Student: What is the target, and where does the binder sit on it?

Tutor: It is a Cryptic loci regulator 2 N-terminal domain-containing protein from Aureobasidium. The site spans helices, strands and loops, mixing lysines and arginines with small hydrophobic patches and exposed backbone.

Student: Here is the target sequence: MNAPPPPPPAAAANAFFDLSLLPGSNGTGRQPRANHGYVLIAGNQDPRAPHYLSKLSGKYSSRYGVAVQFTNLPQGYTLWWKAKPGRFTRNGTPVGAFYVYGHPRGPFRSVGTLIVHLHSIINNVAPCQCVKC

And here is the starting design, a 64-residue minibinder: MSILEQFFEEMDNVADAKDFERVLRKYARIITDEDDKRIMMEMARDIAKDSPDFYRVFRKVFLQ

Co-folded model of the target and the binder:
């Protein structure tokens, strides 16, 4: 079993990692345009927030061979949801997508693109290999 | 899980333009329902905004 990359200690169970403590995240607090159907997924009262963080953590952990659970987004980043108009699941639930805003070059529209950015800032990969940098 | 929902899940895993093209070409062959094809293209167009490389892939797969 490989040790996780610095700074978190290696553990067999998930290590909790608060991304808001990372220096140099380049988050700007940029938000989507008002009245364009974006709903802020604010914190601990919306179950979509822990759901997204769990998915983000699982895919990051799988891609990079570590066991980590992120407890927050980096400073200056926020989670949003927007429904796709007129689309519903077979159970009648609206179809939509999550967006993570904060990067100066626009939102992340998928978990896969965001975890490359997170890996670069956690591990000091230069240049950052995410599609926005 | 429906084929369109599978597409959404694989698209959420896309990290770079190589992944983007692979997923788009895979599901362009599989998704036969015309409404589902339109939804796939709309989602792909949205994600293509992430970078110029993604947009070039989108054009290559859907507009040529």

How should I read the results?

Tutor: The structures and outcomes are all computed predictions, with no experiment behind them. Each design is compared with the parent sequence, meaning the best one so far.

Student: What is the predicted effect of F54W on binding?

Tutor: Negative, and strongly so. F54, in the binder's fourth helix, rests against target T113 and V131. With tryptophan there is no reliable bound arrangement, perhaps because the larger ring does not fit.

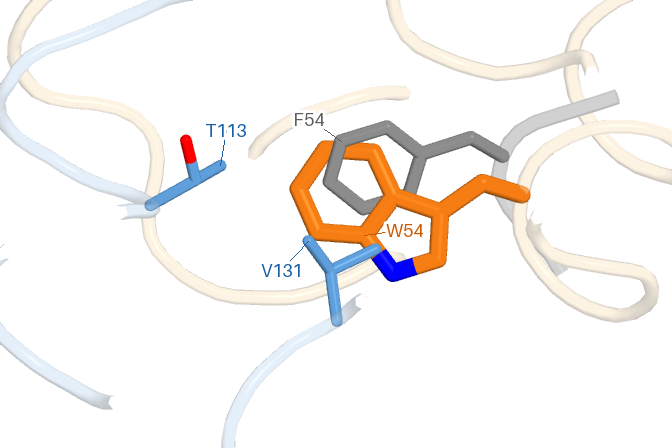
F54W is shown with the old side chain in gray, the new one in orange, and target T113 and V131 in blue. Throughout, dashed lines are the polar contacts of just the one model drawn; the text follows the consensus of the predictions, so the two can differ.

Student: Is predicted binding increased, decreased or unchanged by F54T?

Tutor: Decreased. Again the binder cannot be placed with confidence. Threonine is probably too small and polar to cover target T113 and V131, so both swaps suggest that phenylalanine is well sized here.

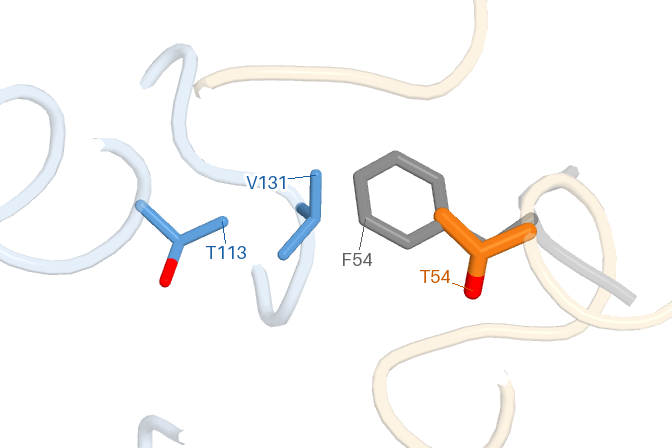
F54T is shown beside target T113 and V131.

Student: Is A15N predicted to improve on the parent sequence?

Tutor: No, it is roughly equal. This binder loop alanine only grazes the target. Asparagine lies against target R63 and V116 and hydrogen-bonds to R63 and the G112 backbone. Other contacts shift too: binder D50 gains hydrogen bonds, but D12 loses one and K49 nears the like charge of target R109. Gains and losses may cancel, and A15 stays.

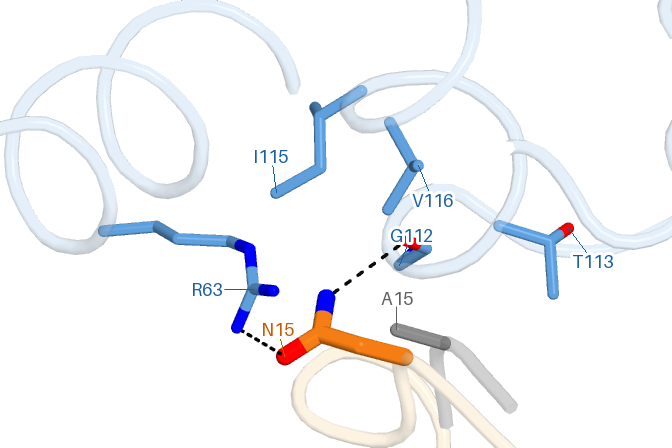
A15N is shown with target R63, G112, T113, I115 and V116.

Student: Is the modelled effect of D46Y on affinity positive, negative or null?

Tutor: Very negative. D46, in the binder's third helix, forms salt bridges with target K84 and R109 and a hydrogen bond with Y99. The variant has no dependable placement, plausibly because tyrosine removes the charge and adds bulk.

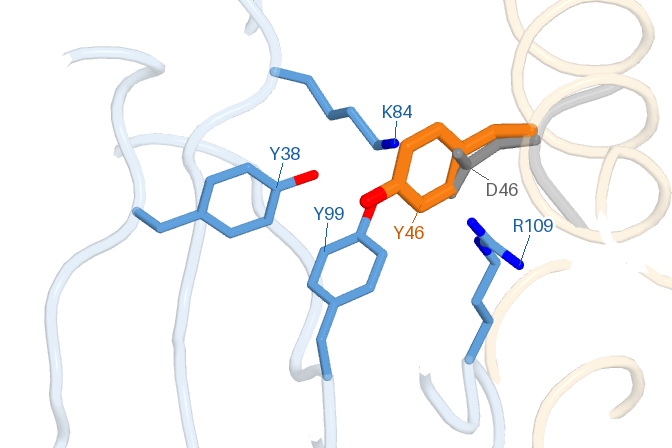
D46Y is laid onto the parent's pose, with target Y38, K84, Y99 and R109.

Student: Does D12I raise, lower or preserve predicted binding?

Tutor: It lowers it. D12, in the binder's first helix, pairs with target K55 and hydrogen-bonds to the V111 backbone, while its own backbone bonds to V111 and G112. Isoleucine's side chain can make no polar bonds, which may be why the docking becomes uncertain.

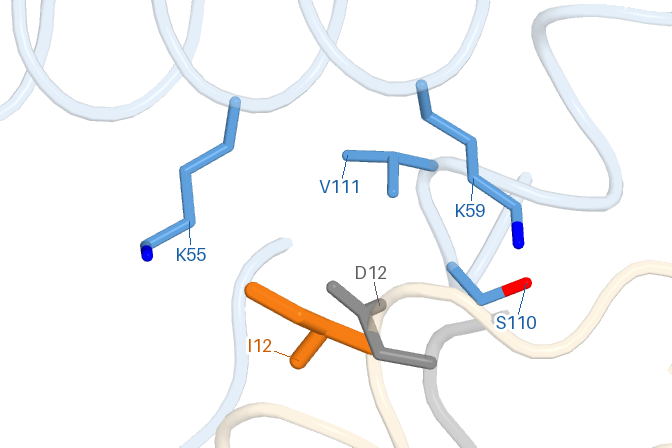
D12I is shown with target K55, K59, S110 and V111.

Student: Can I make E34P without losing binding?

Tutor: Yes, binding is expected to hold steady. Neither residue keeps in contact with the target from this spot in the third helix. A salt bridge appears between binder D36 and target R90, but with no overall gain, E34 stays.

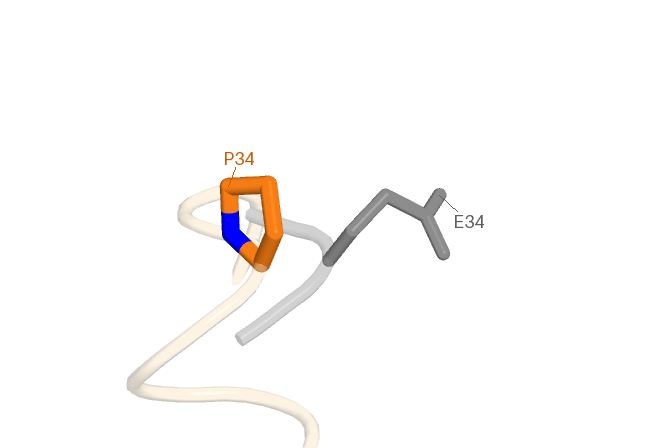
E34P is shown with no target residue close enough to draw.

Student: Briefly, what does S51D do to predicted binding?

Tutor: It weakens it greatly. S51, in a binder loop, sits against target V131, and the aspartate variant has no trustworthy pose. That modest contact does not explain so large a drop.

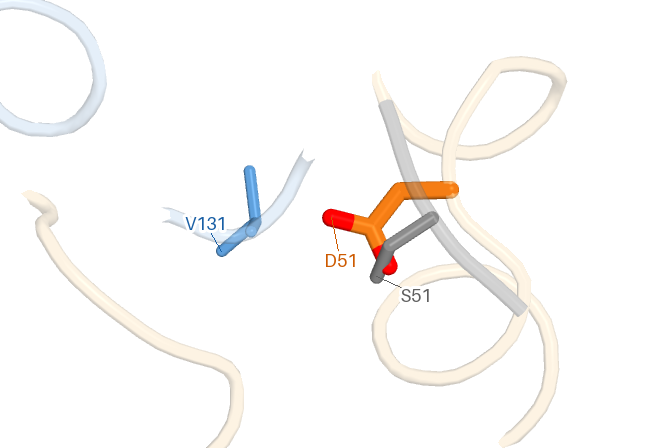
S51D is laid onto the parent's pose beside target V131.

Student: How would you classify computed binding after M43W?

Tutor: Increased. M43, in the third helix, has no lasting target contact, whereas tryptophan reaches target K84, V95 and A97. Its broad ring probably covers the small hydrophobic residues and the lysine's carbon chain. Binder I47 also settles against target R109. M43W joins the parent sequence.

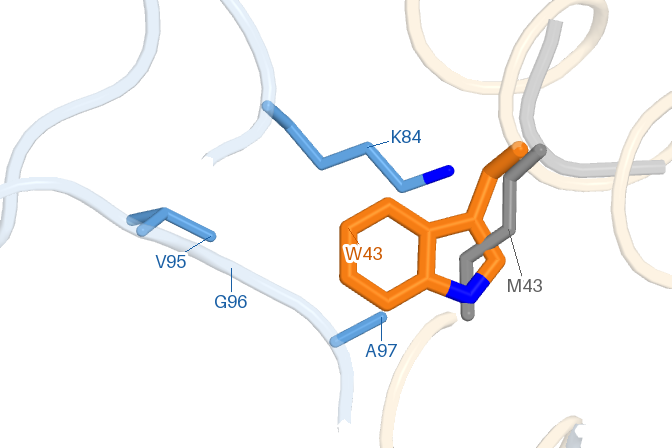
M43W is shown with target K84, V95, G96 and A97.

Student: Is D12E a predicted improvement on that new parent?

Tutor: No, a step backward. Glutamate keeps the hydrogen bonds to target V111 and G112 but loses the K55 salt bridge and the packing against V111. The charge is the same, so aspartate's shorter reach seems to matter.

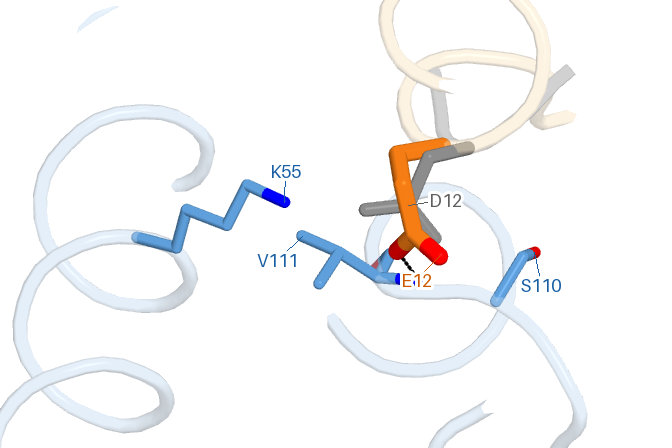
D12E is shown with target K55, S110 and V111.

Student: For F8I, is the expected effect on affinity positive, negative or null?

Tutor: Positive. F8, in the first helix, only brushes target R87 and V95, and isoleucine has no persistent target contact, so the contacts leave the gain unexplained. F8I is carried forward with M43W.

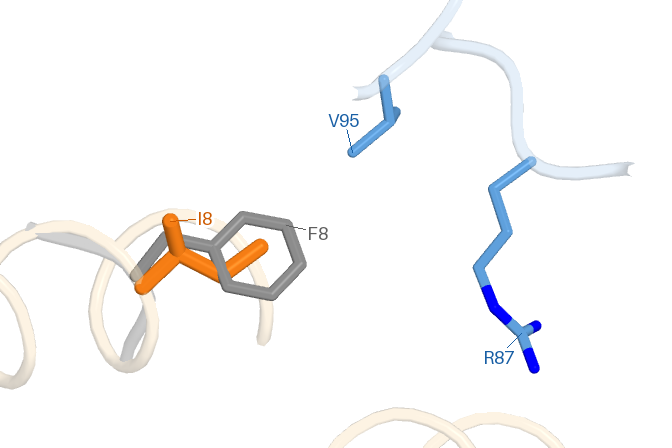
F8I is shown with target R87 and V95.

Student: Does S51E raise, lower or preserve modelled binding?

Tutor: It lowers it sharply. Serine's contact with target V131 gives way to a complex that cannot be modelled confidently. As with aspartate, the contacts do not reveal why.

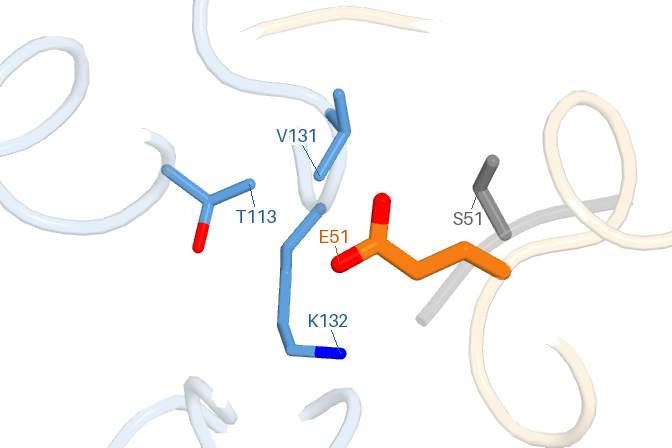
S51E is laid onto the parent's pose, with target T113, V131 and K132.

Student: Could I order L4I without worrying about binding?

Tutor: Yes, predicted binding stays about level. These similar hydrophobic residues both lack steady target contact from this part of the first helix. The parent sequence keeps L4.

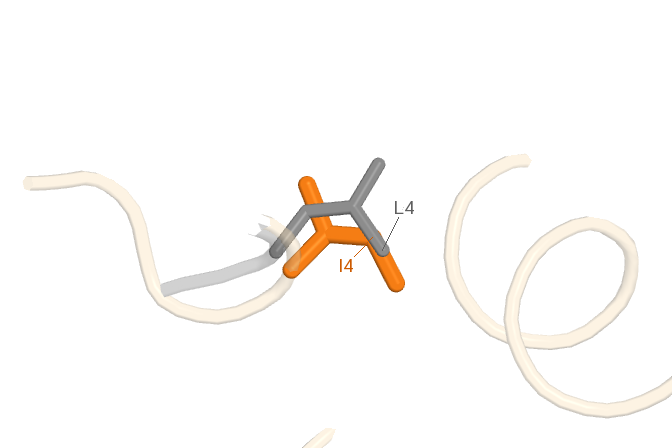
L4I is shown with no target residue near enough to include.

Student: In short, what is the computed effect of D46W on binding?

Tutor: Strongly negative. Aspartate's bonds to target K84, Y99 and R109 are given up, and no convincing pose emerges. Like tyrosine, tryptophan is large and uncharged, apparently a poor match for this basic spot.

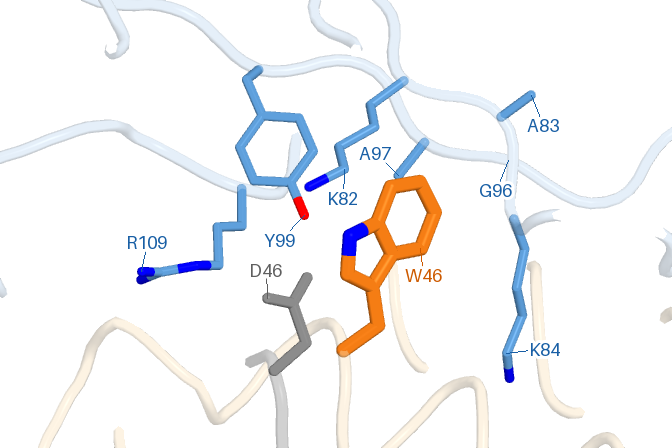
D46W is shown with target residues including K84, A97, Y99 and R109.

Student: With D12Y, is predicted binding increased, decreased or unchanged?

Tutor: Greatly decreased. Tyrosine lies against target F98, S110 and V111, and the backbone-to-backbone bonds survive. However, the salt bridge to target K55 and the side-chain hydrogen bond to V111 go, and binder E9 and N13 lose their bonds to target K59. Extra packing does not seem to repay those polar losses.

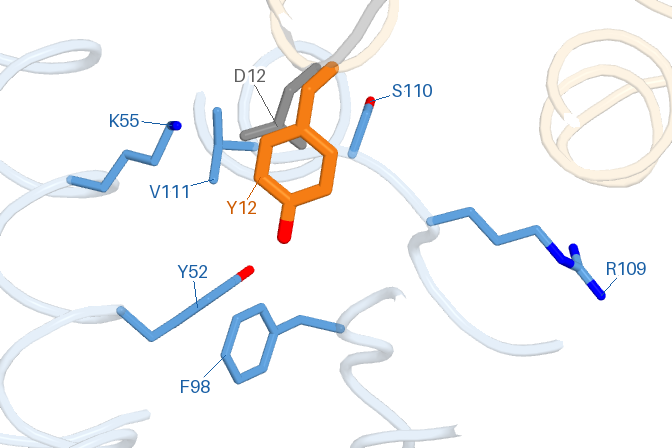
D12Y is shown with target residues including K55, F98, S110 and V111.

Student: Is the reversal W43M predicted to beat the parent sequence?

Tutor: No, it is a step backward. Methionine only skims target K84 and V95 and no longer reaches A97. Despite some new packing elsewhere, the losses include binder D46's salt bridge to target K84 and I47's contact with R109. This supports the value of the ring, and W43 stays.

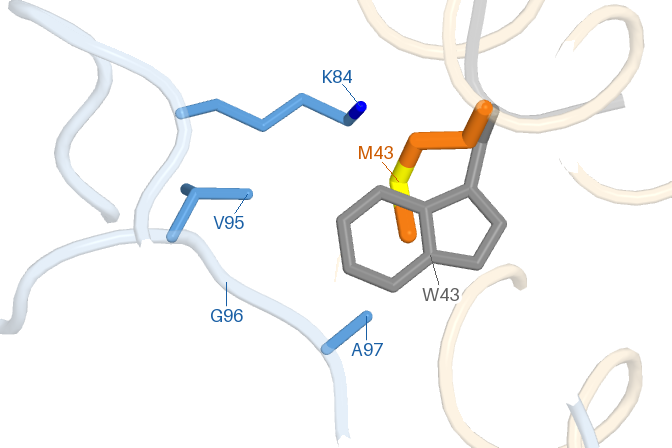
W43M is shown with target K84, V95, G96 and A97.

Student: Is I39F positive, negative or null for predicted affinity?

Tutor: Positive. Both residues lean on target R87 from the third helix, but a flat aromatic ring may suit arginine's flat, charged end better. The backbone of binder D35 also gains a hydrogen bond to R87. I39F enters the parent sequence.

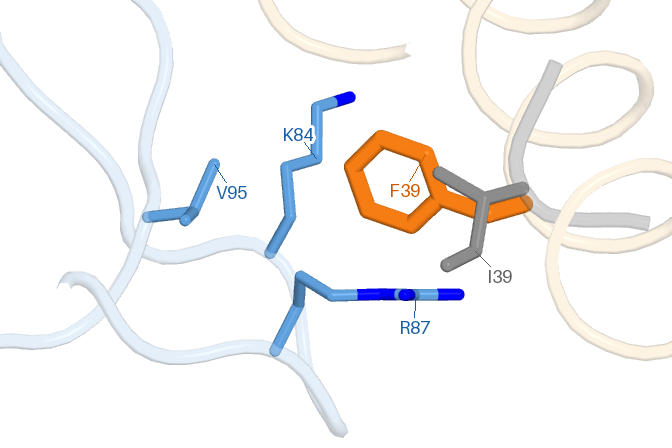
I39F is shown with target K84, R87 and V95.

Student: Is F39Q expected to raise, lower or preserve binding?

Tutor: To lower it. Glutamine still touches target R87, but binder D35 loses its hydrogen bond and D36 its salt bridge to that arginine. The ring may hold R87 in place for those partners, and F39 stays.

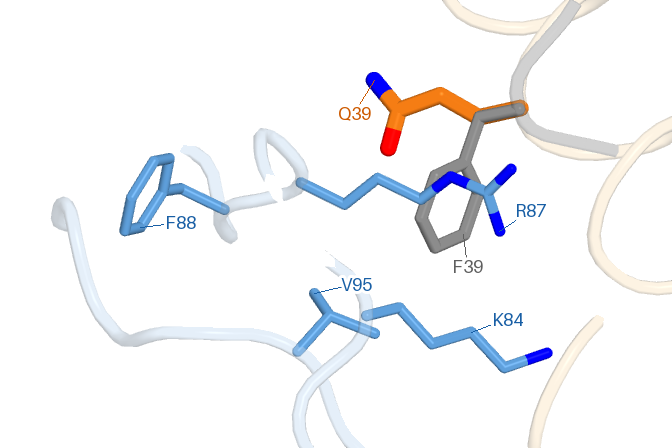
F39Q is shown with target K84, R87, F88 and V95.

Student: Can I put S51E into this parent without losing binding?

Tutor: Yes, here binding is predicted to hold steady. Glutamate keeps the contact with target V131 and forms a salt bridge with K132, while binder D50 loses its backbone hydrogen bond to K132 and its packing against R109. That looks like an even trade, and S51 stays. The parent in which this swap fares so badly differs only at position 39, so F39 may make the complex more tolerant.

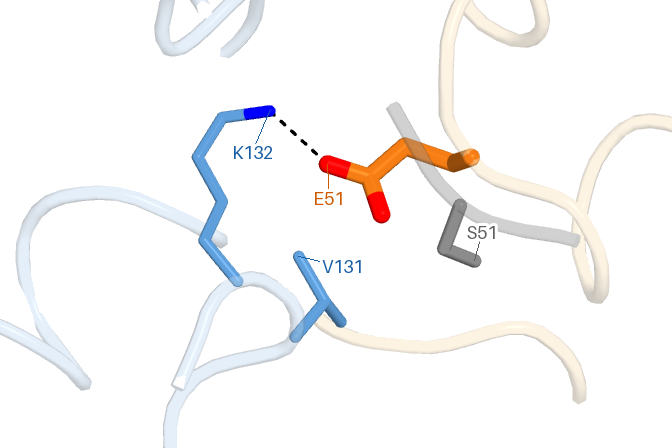
S51E is shown with target V131 and K132.

Student: Which design is best overall?

Tutor: F8I/I39F/M43W, which is predicted to be far better than the start and has a confidently modelled interface. Its sequence is: MSILEQFIEEMDNVADAKDFERVLRKYARIITDEDDKRFMMEWARDIAKDSPDFYRVFRKVFLQ

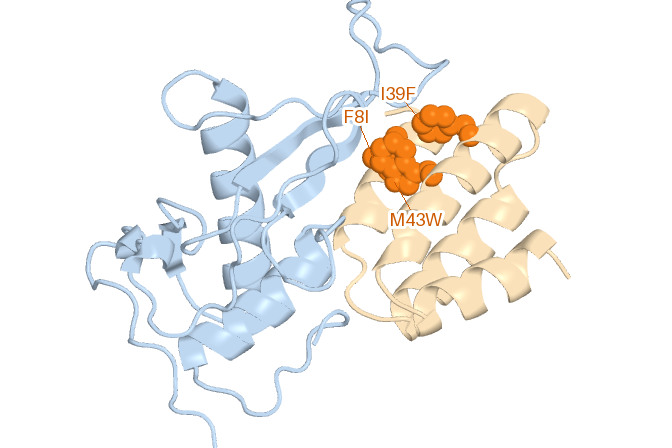
The final complex is shown with the target in pale blue, the binder in pale orange and the F8I/I39F/M43W side chains as orange spheres.

Student: So what does this target want from a binder?

Tutor: The predictions favor short acidic side chains supported by aromatic packing. Binder D12 meets target K55 and the backbone around V111, while binder D46 meets target K84, Y99 and R109. The preferred rings are phenylalanine at 39 against target R87, tryptophan at 43 over K84 and A97, and phenylalanine at 54 on T113 and V131. Isoleucine is favored over phenylalanine at 8, for no clear reason in the contacts.

They argue against bulky uncharged residues at 12 or 46, even glutamate at 12, tryptophan or threonine at 54, and giving up the rings at 39 or 43. An acidic residue at 51 is neutral at best and can be very costly, so serine is the safer choice there.